The starting design is an antibody Fv modelled against EPIC2B, a cystatin-like cysteine protease inhibitor from Peronosporaceae.

Target: MSFLRPTLALLAVTALVTTSAQLNGYSKKEVTPEDTELLQKAQSNVSAYNSDVTSRICYLKVDSLETQVVSGENYKFHVSGCSVNSDKELGGCANQNCESSKYDIVIYSQSWTNTLKVTSITPAN

Starting design: VH: QVQLVQSGAEVKKPGSSVKVSCKASGYSIINYDIHWVRQAPGQGLEWIGVIIAVIDEPAYNQKFKGRATITADKSTSTAYMELSSLRSEDTAVYYCARSPSERQEPALGLDVWGQGTLVTVSS VL: QIQLTQSPSSLSASVGDRVTITCSASSSVSYMYWYQQKPGKAPKAWIYKTSNLISGVPSRFSGSGSGTDYTLTISSLQPEDFATYYCQQYSDSTWTFGGGTKVEIK

A model of the two together, with the target as the first chain:
């Protein structure tokens, strides 16, 4: 005589969530210290800029971030920042009281080729 | 169907240049990079460089600096590799091959290859 | 840049034999990739990220290793496995291939 008992394994279920990066669309992302480190590394370094990127800004704060998966990853940072006249002033603003505007900064990153490029800086709003 | 189709074989004199084309079809070229790899007769594989088509950015094996130029035309889904100042040692089959994003699963390496283009450099 | 040394450069083996090909890196790499090339054909992706078989690769193939030392193993060699096998890495952002191992069937 055997008793069939329902197992209460339902109470111990751990859901494994596997997420694939979304291809070709931008998705909102919470800004992490790793993301701000990537922004600083690329945006403060004029040698990382594509030749057609002529805007020179410093950023005061990151308002939001979107990412897009392509052959690497595009990071679109929505920032508040200021125009600067020198490559030495790129990165975080030294003058916190500068006259700020909104900018979109797009950074391409790929580890296969060790590529980190600022591909656009455009006014927003 | 995903494929890479290369231009035909070429015979070149020393000191000239060659430009090999690689037409991609069956996928969006902003999702993959195009690499160039060569193989001299009876020899192994040698990486020349890559074009990151989405940002129009090449990267090169240091050995080929100053001689190789890798480009892409997104409107025709075609990558190009030009090698200048040709020498007899440049006689090889030249392949294009694509790589997916590391963030794509699975990250397959050089997953699709062109058929190869024989470039012969002789007097 | 990181160099890859494959061993042996060539081998002859009988159908059914176990074959092991090694790939040694001059400094540590994160992953090893393997390609199969038959005479007159383009290489094919074979093993990705050290141990994962490309779809359609027979289960008699396996890859393993870490750090500087990596292997490709064929557990029971078949006539269709006649090819040259190349290892490849990109950890230093230069895509480097090993010299290849030619496998001949007796």
């Amino acid at each position: 005589m055997s008793f069939l008992r329902p197992t209460l394994a339902l109470l111990a279920v751990t859901a494994l969530v596997t997420t694939s990066a979304q291809l070709n669309g931008y998705s909102k992302k919470e800004v992490t210290p790793e993301d701000t480190e990537l922004l600083q590394k690329a945006q403060s370094n004029v040698s990382a800029y594509n030749s057609d990127v002529t805007s020179r800004i410093c950023y005061l704060k990151v308002d939001s971030l979107e990412t897009q998966v392509v052959s690497g990853e595009n990071y679109k940072f929505h920032v508040s920042g200021c125009s600067v006249n020198s490559d030495k002033e790129l990165g975080g603003c030294a003058n916190q009281n500068c006259e700020s505007s909104k900018y979109d900064i797009v950074i391409y990153s790929q580890s296969w080729t060790n590529t980190l490029k600022v591909t656009s800086i455009t006014p927003a709003n | 169907q995903v494929q890479l189709v290369q231009s035909g074989a070429e015979v070149k004199k020393p000191g000239s240049s060659v430009k090999v084309s690689c037409k991609a079809s069956g996928y969006s070229i902003i999702n993959y990079d195009i690499h160039w790899v060569r193989q001299a007769p009876g020899q192994g594989l040698e990486w020349i460089g890559v074009i990151i088509a989405v940002i129009d950015e090449p990267a090169y094996n240091q050995k080929f600096k100053g001689r190789a130029t890798i480009t892409a035309d997104k409107s025709t889904s075609t990558a190009y590799m030009e090698l200048s100042s040709l020498r007899s040692e440049d006689t090889a089959v030249y392949y294009c091959a694509r790589s997916p994003s590391e963030r794509q699963e699975p990250a397959l390496g050089l997953d699709v290859w062109g058929q190869g283009t024989l470039v012969t450099v002789s007097s | 840049q990181i160099q890859l040394t494959q061993s042996p450069s060539s081998l002859s083996a009988s159908v059914g034999d176990r074959v092991t090909i090694t790939c040694s890196a001059s400094s540590s790499v994160s992953y090893m990739y393997w390609y199969q090339q038959k005479p007159g054909k383009a290489p094919k992706a074979w093993i990705y990220k050290t141990s994962n078989l490309i779809s359609g690769v027979p289960s008699r193939f396996s890859g393993s290793g870490s750090g500087t030392d990596y292997t490709l193993t064929i557990s029971s060699l078949q006539p269709e496995d006649f090819a040259t096998y190349y290892c490849q890495q990109y950890s230093d952002s230069t895509w480097t291939f090993g010299g290849g191992t030619k496998v001949e069937i007796k």

Numbering is sequential along each chain. Heavy-chain loops cover the target's Val70, Ser71 and Tyr108 and form salt bridges with its Glu73 and Lys117, while the light chain meets the target loop bearing Trp112. All structures and outcomes here are computed, and none has been confirmed by experiment.

Heavy-chain Asn31 hydrogen-bonds to target Asn24, while heavy-chain Ala107 makes no lasting contact. What are N31M and A107P likely to do to binding?

Prediction: Likely enhance it, and this variant becomes the current lead. In a shifted pose, the methionine lies against target Val69 and Val70, its backbone bonding to Ser71, and the proline meets target Trp112. Covering these nonpolar surfaces probably helps, though either substitution could be responsible.

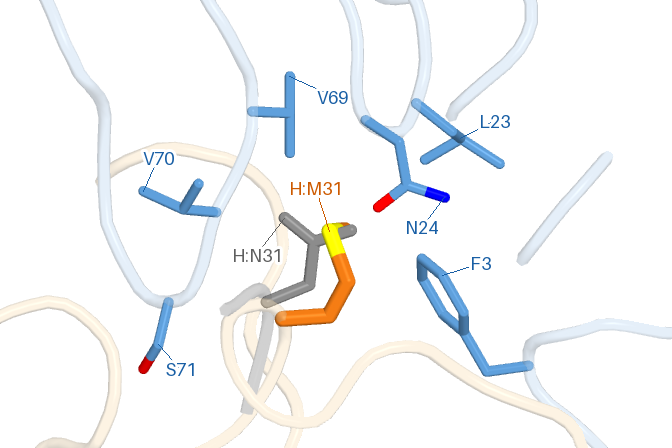
Heavy-chain N31M near target Asn24, Val69 and Val70, with the old side chain gray, the new one orange and target residues blue. The close-ups each come from a single predicted structure, whose polar contacts are dashed; the text goes by what most predictions agree on, which may be fewer bonds.

Heavy-chain Met31 covers those valines, and heavy-chain Arg103 pairs with target Glu73. Which way does affinity move with M31N and R103Y?

Prediction: Sharply downward, with no reliable pose. Asparagine was workable in the starting design, so suspicion falls on tyrosine, which cannot form the salt bridge.

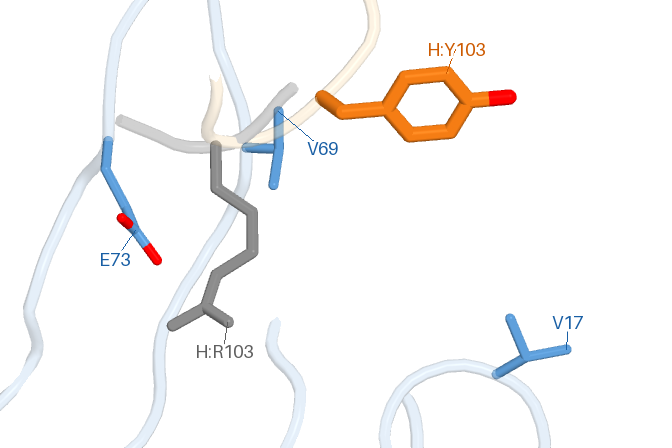
Heavy-chain R103Y near target Val69 and Glu73.

Heavy-chain Arg98 has no stable target contact, and heavy-chain Glu105 grazes target Trp112. If the lead receives R98N and E105W, does binding go down?

Prediction: Yes, it is expected to drop. The placement is too uncertain for contacts to explain why, though removing two charges and adding a bulky ring may disturb the loop.

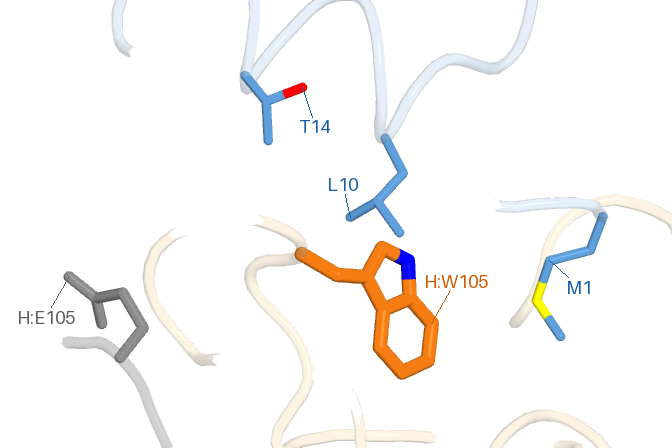
Heavy-chain E105W, overlaid on the earlier pose, with target Met1, Leu10 and Thr14.

Near that same glutamate, heavy-chain Leu108 has no regular target partner. Do heavy-chain E105I and L108M improve complementarity?

Prediction: No, modelled binding worsens, and no dependable pose emerges. Like tryptophan, isoleucine may be unwelcome nonpolar bulk at position 105, but neither is tested alone.

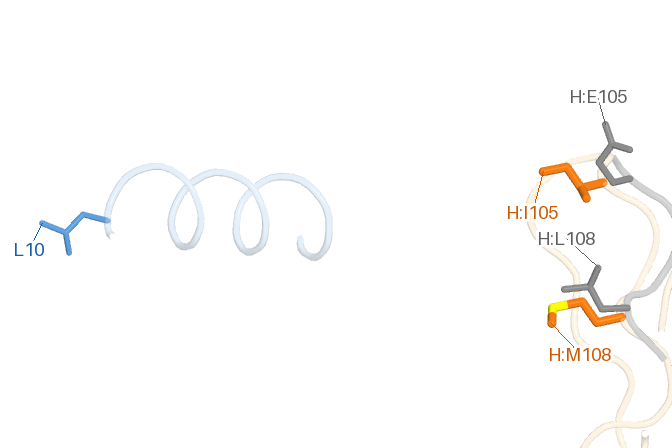
Heavy-chain E105I and L108M with target Leu10.

Heavy-chain Asp33 hydrogen-bonds to target Ser71 and Gln110, and heavy-chain Ile55 rests on target Tyr108. What are D33N and I55T likely to do to binding?

Prediction: Likely diminish it greatly, leaving the pose unresolved. Neutral asparagine may accept those bonds less well, and threonine offers the aromatic ring less nonpolar surface.

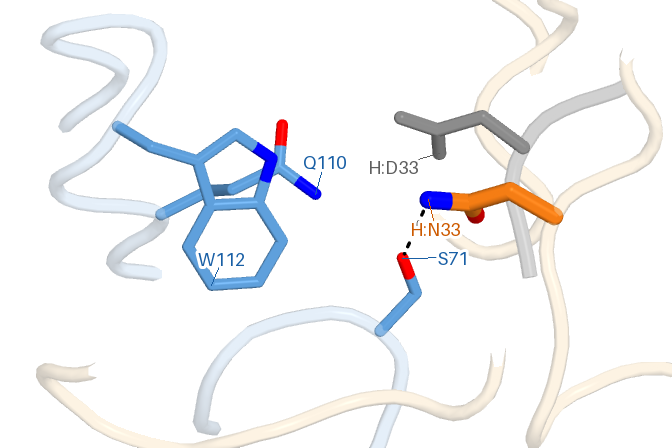
Heavy-chain D33N with target Ser71, Gln110 and Trp112.

Heavy-chain Glu102 lacks a consistent contact, while its neighbour Arg103 bridges to target Glu73. Where does affinity go with E102D and R103Q?

Prediction: Steeply downward, without a trustworthy pose. This second setback on replacing the arginine suggests that its positive charge matters.

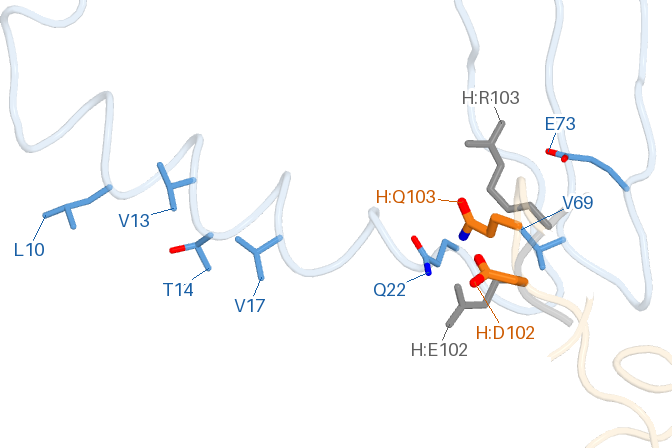
Heavy-chain E102D and R103Q with target residues including Val69 and Glu73.

Heavy-chain Ile34 has no steady hold on the target, whereas heavy-chain Glu57 forms a salt bridge with target Lys117. With I34P and E57D, does binding fall?

Prediction: No, computed binding rises, making this the current lead. The shorter aspartate loses the bridge and only brushes target Thr115, and the proline gains no partner. The pose moves, bringing heavy-chain Ile52 against target Gln110, but the contacts do not clearly explain the gain.

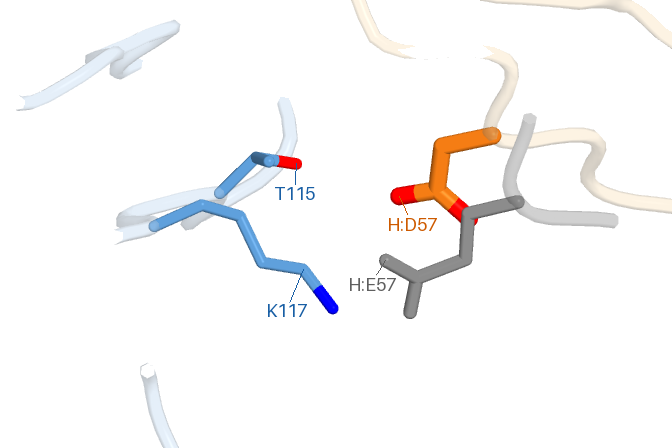
Heavy-chain E57D with target Thr115 and Lys117.

Heavy-chain Ile52 sits against target Tyr108, Gln110 and Thr115, and heavy-chain Ile55 shares that tyrosine. Do I52Y and I55G improve the fit?

Prediction: No, modelled binding is far worse, and the placement is uncertain. The new ring may crowd the site, while glycine leaves no side chain for packing.

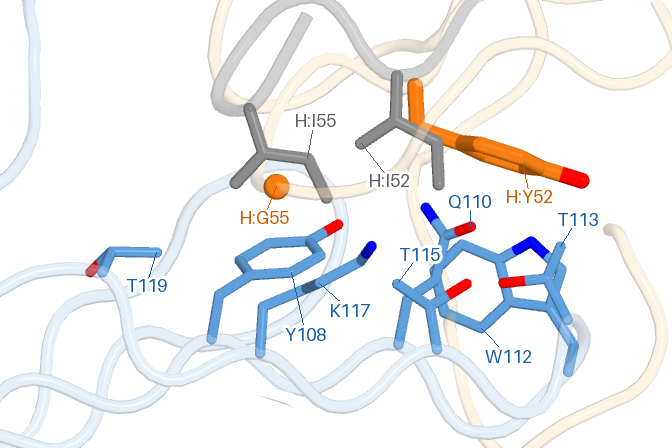
Heavy-chain I52Y and I55G, overlaid on the earlier pose, with target Tyr108, Gln110 and Thr115.

Heavy-chain Glu105 still skims target Trp112, and heavy-chain Gly109 makes no lasting contact. How are E105G and G109I likely to affect binding?

Prediction: They likely enhance it, and the variant becomes the current lead. Neither new residue steadily touches the target, but the pose shifts. Heavy-chain Glu102 and Leu108 reach target Trp112, and heavy-chain Asp57 pairs with target Lys117, while heavy-chain Ile52 and Gln104 release target Gln110 and Ser109, respectively. The benefit is probably indirect, through a reshaped loop.

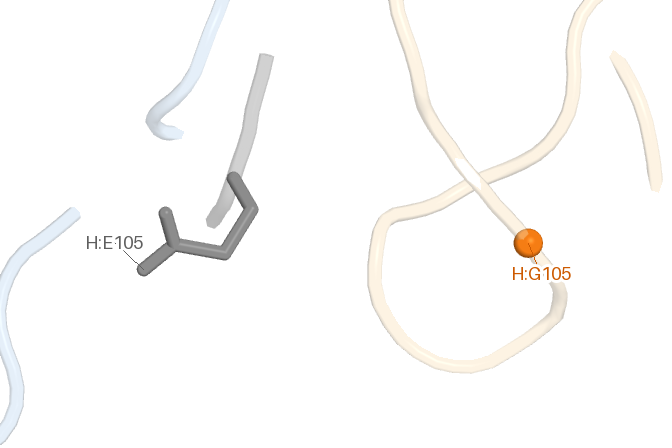
Heavy-chain E105G, with no target residue near enough to draw.

Heavy-chain Tyr32 lightly touches target Ser71, and heavy-chain Val54 lies against target Val70 and Tyr108. In which direction do Y32L and V54Q move affinity?

Prediction: Downward. Both positions keep their contacts, so the cause is unclear, though polar glutamine may suit this largely nonpolar patch less well.

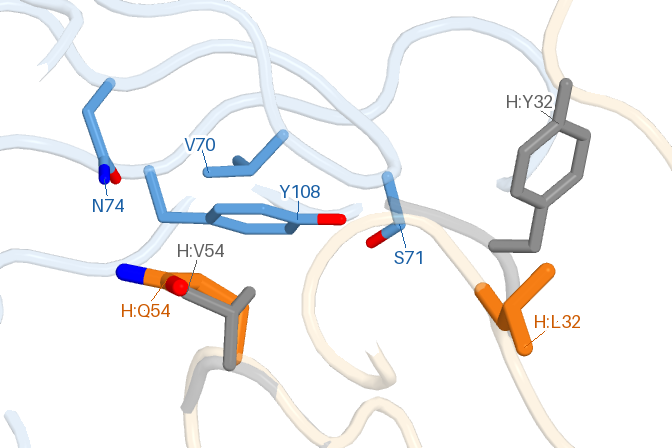
Heavy-chain Y32L and V54Q with target Val70, Ser71 and Tyr108.

Heavy-chain Ile30 leans on target Val70 and shares a backbone hydrogen bond with target Ser71, while heavy-chain Asp33 bonds to target Ser71 and Gln110. Do I30V and D33Y lower binding?

Prediction: Yes, it is expected to drop sharply, and no pose is reliable. A large ring probably cannot replace the compact carboxylate, though trimming the isoleucine may also cost something.

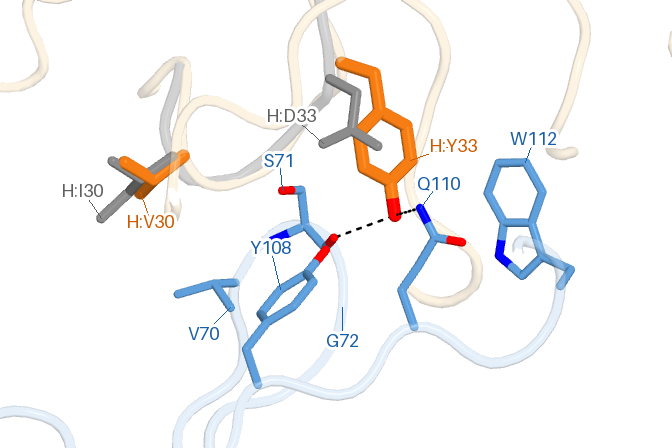
Heavy-chain I30V and D33Y with target Val70, Ser71 and Gln110.

The lead retains those aspartate bonds, and its light-chain Tyr90 rests on target Thr113. Do heavy-chain D33A and light-chain Y90F improve complementarity?

Prediction: No, computed binding worsens greatly. Phenylalanine keeps the threonine contact, but alanine only grazes target Ser71, and heavy-chain Met31 loses target Val70. The missing hydrogen bonds are the likeliest cause.

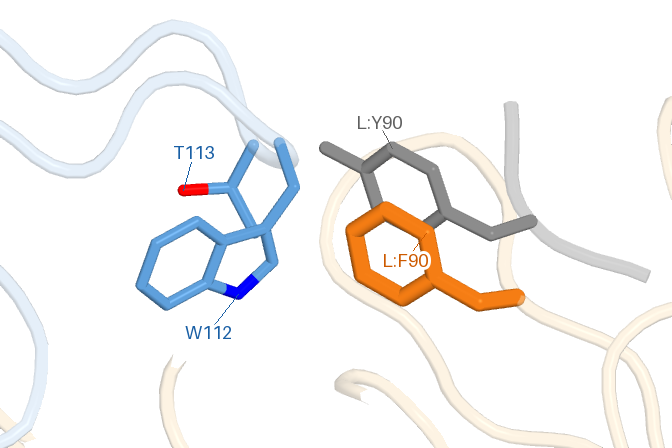
Light-chain Y90F with target Trp112 and Thr113.

Heavy-chain Pro107 presses against target Trp112, and light-chain Tyr90 against target Thr113. What is the likely effect of heavy-chain P107I with light-chain Y90N?

Prediction: Likely much weaker binding. The pose shifts and neither replacement holds its contact. Loosening the grip on this loop apparently outweighs the new packing of heavy-chain Ile52 against target Gln110 and Thr115.

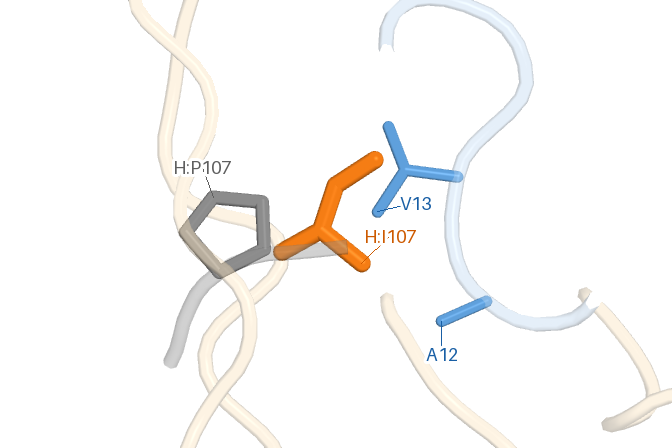
Heavy-chain P107I, with the designs superimposed, near target Ala12 and Val13.

Heavy-chain Met31 spans target Val69 and Val70, and heavy-chain Leu108 contacts target Trp112. Which way does affinity move with M31W and L108M?

Prediction: Far downward. The new methionine keeps target Trp112, but the new tryptophan retains only target Val70. A rigid ring may follow the two valines less well than a flexible chain, although L108M, present in an earlier setback too, may contribute.

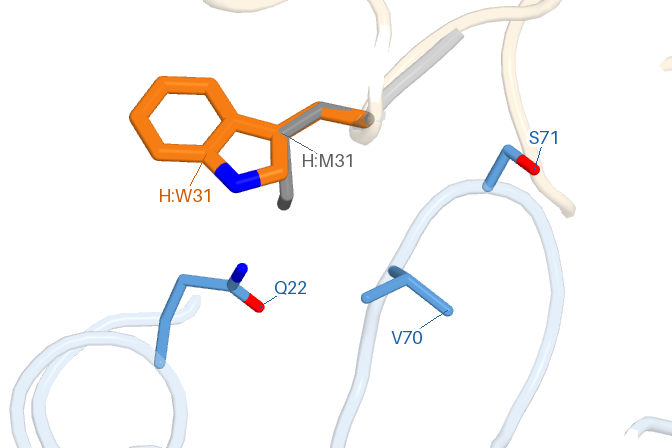
Heavy-chain M31W, with the designs superimposed, near target Gln22, Val70 and Ser71.

The best design overall carries heavy-chain N31M, I34P, E57D, E105G, A107P and G109I. It is predicted to bind far better than the start, with a confidently modelled interface.

Final design: VH: QVQLVQSGAEVKKPGSSVKVSCKASGYSIIMYDPHWVRQAPGQGLEWIGVIIAVIDDPAYNQKFKGRATITADKSTSTAYMELSSLRSEDTAVYYCARSPSERQGPPLILDVWGQGTLVTVSS VL: QIQLTQSPSSLSASVGDRVTITCSASSSVSYMYWYQQKPGKAPKAWIYKTSNLISGVPSRFSGSGSGTDYTLTISSLQPEDFATYYCQQYSDSTWTFGGGTKVEIK

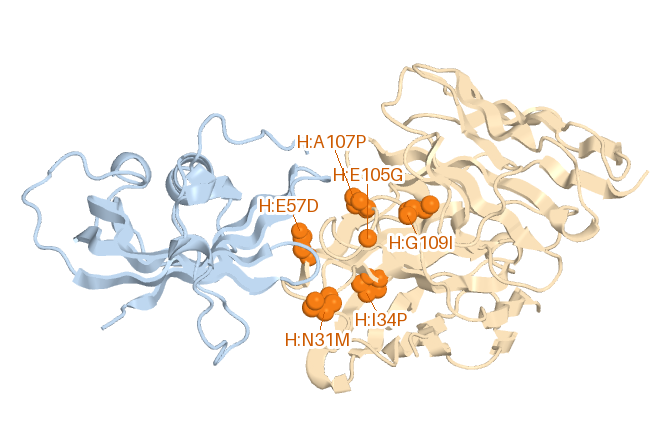
The final complex, with the target pale blue, the binder pale orange and the changed side chains as orange spheres.

The predictions favor aliphatic side chains at heavy-chain 30, 52, 54 and 55, with a flexible methionine at 31, to cover target Val69, Val70 and Tyr108. They also favor three heavy-chain polar partners: Asp33 for target Ser71 and Gln110, Arg103 for target Glu73, and an acid at 57 for target Lys117. Target Trp112 is best enclosed by heavy-chain Ser101, Glu102, Pro107 and Leu108, with an aromatic ring at light-chain 90 against target Thr113.

On the heavy chain, the predictions argue against replacing Asp33 or Arg103, putting large rings at 31 or 52, making 54 or 55 polar or tiny, and adding nonpolar bulk at 105. Because the substitutions come in pairs, each single-position preference remains an inference.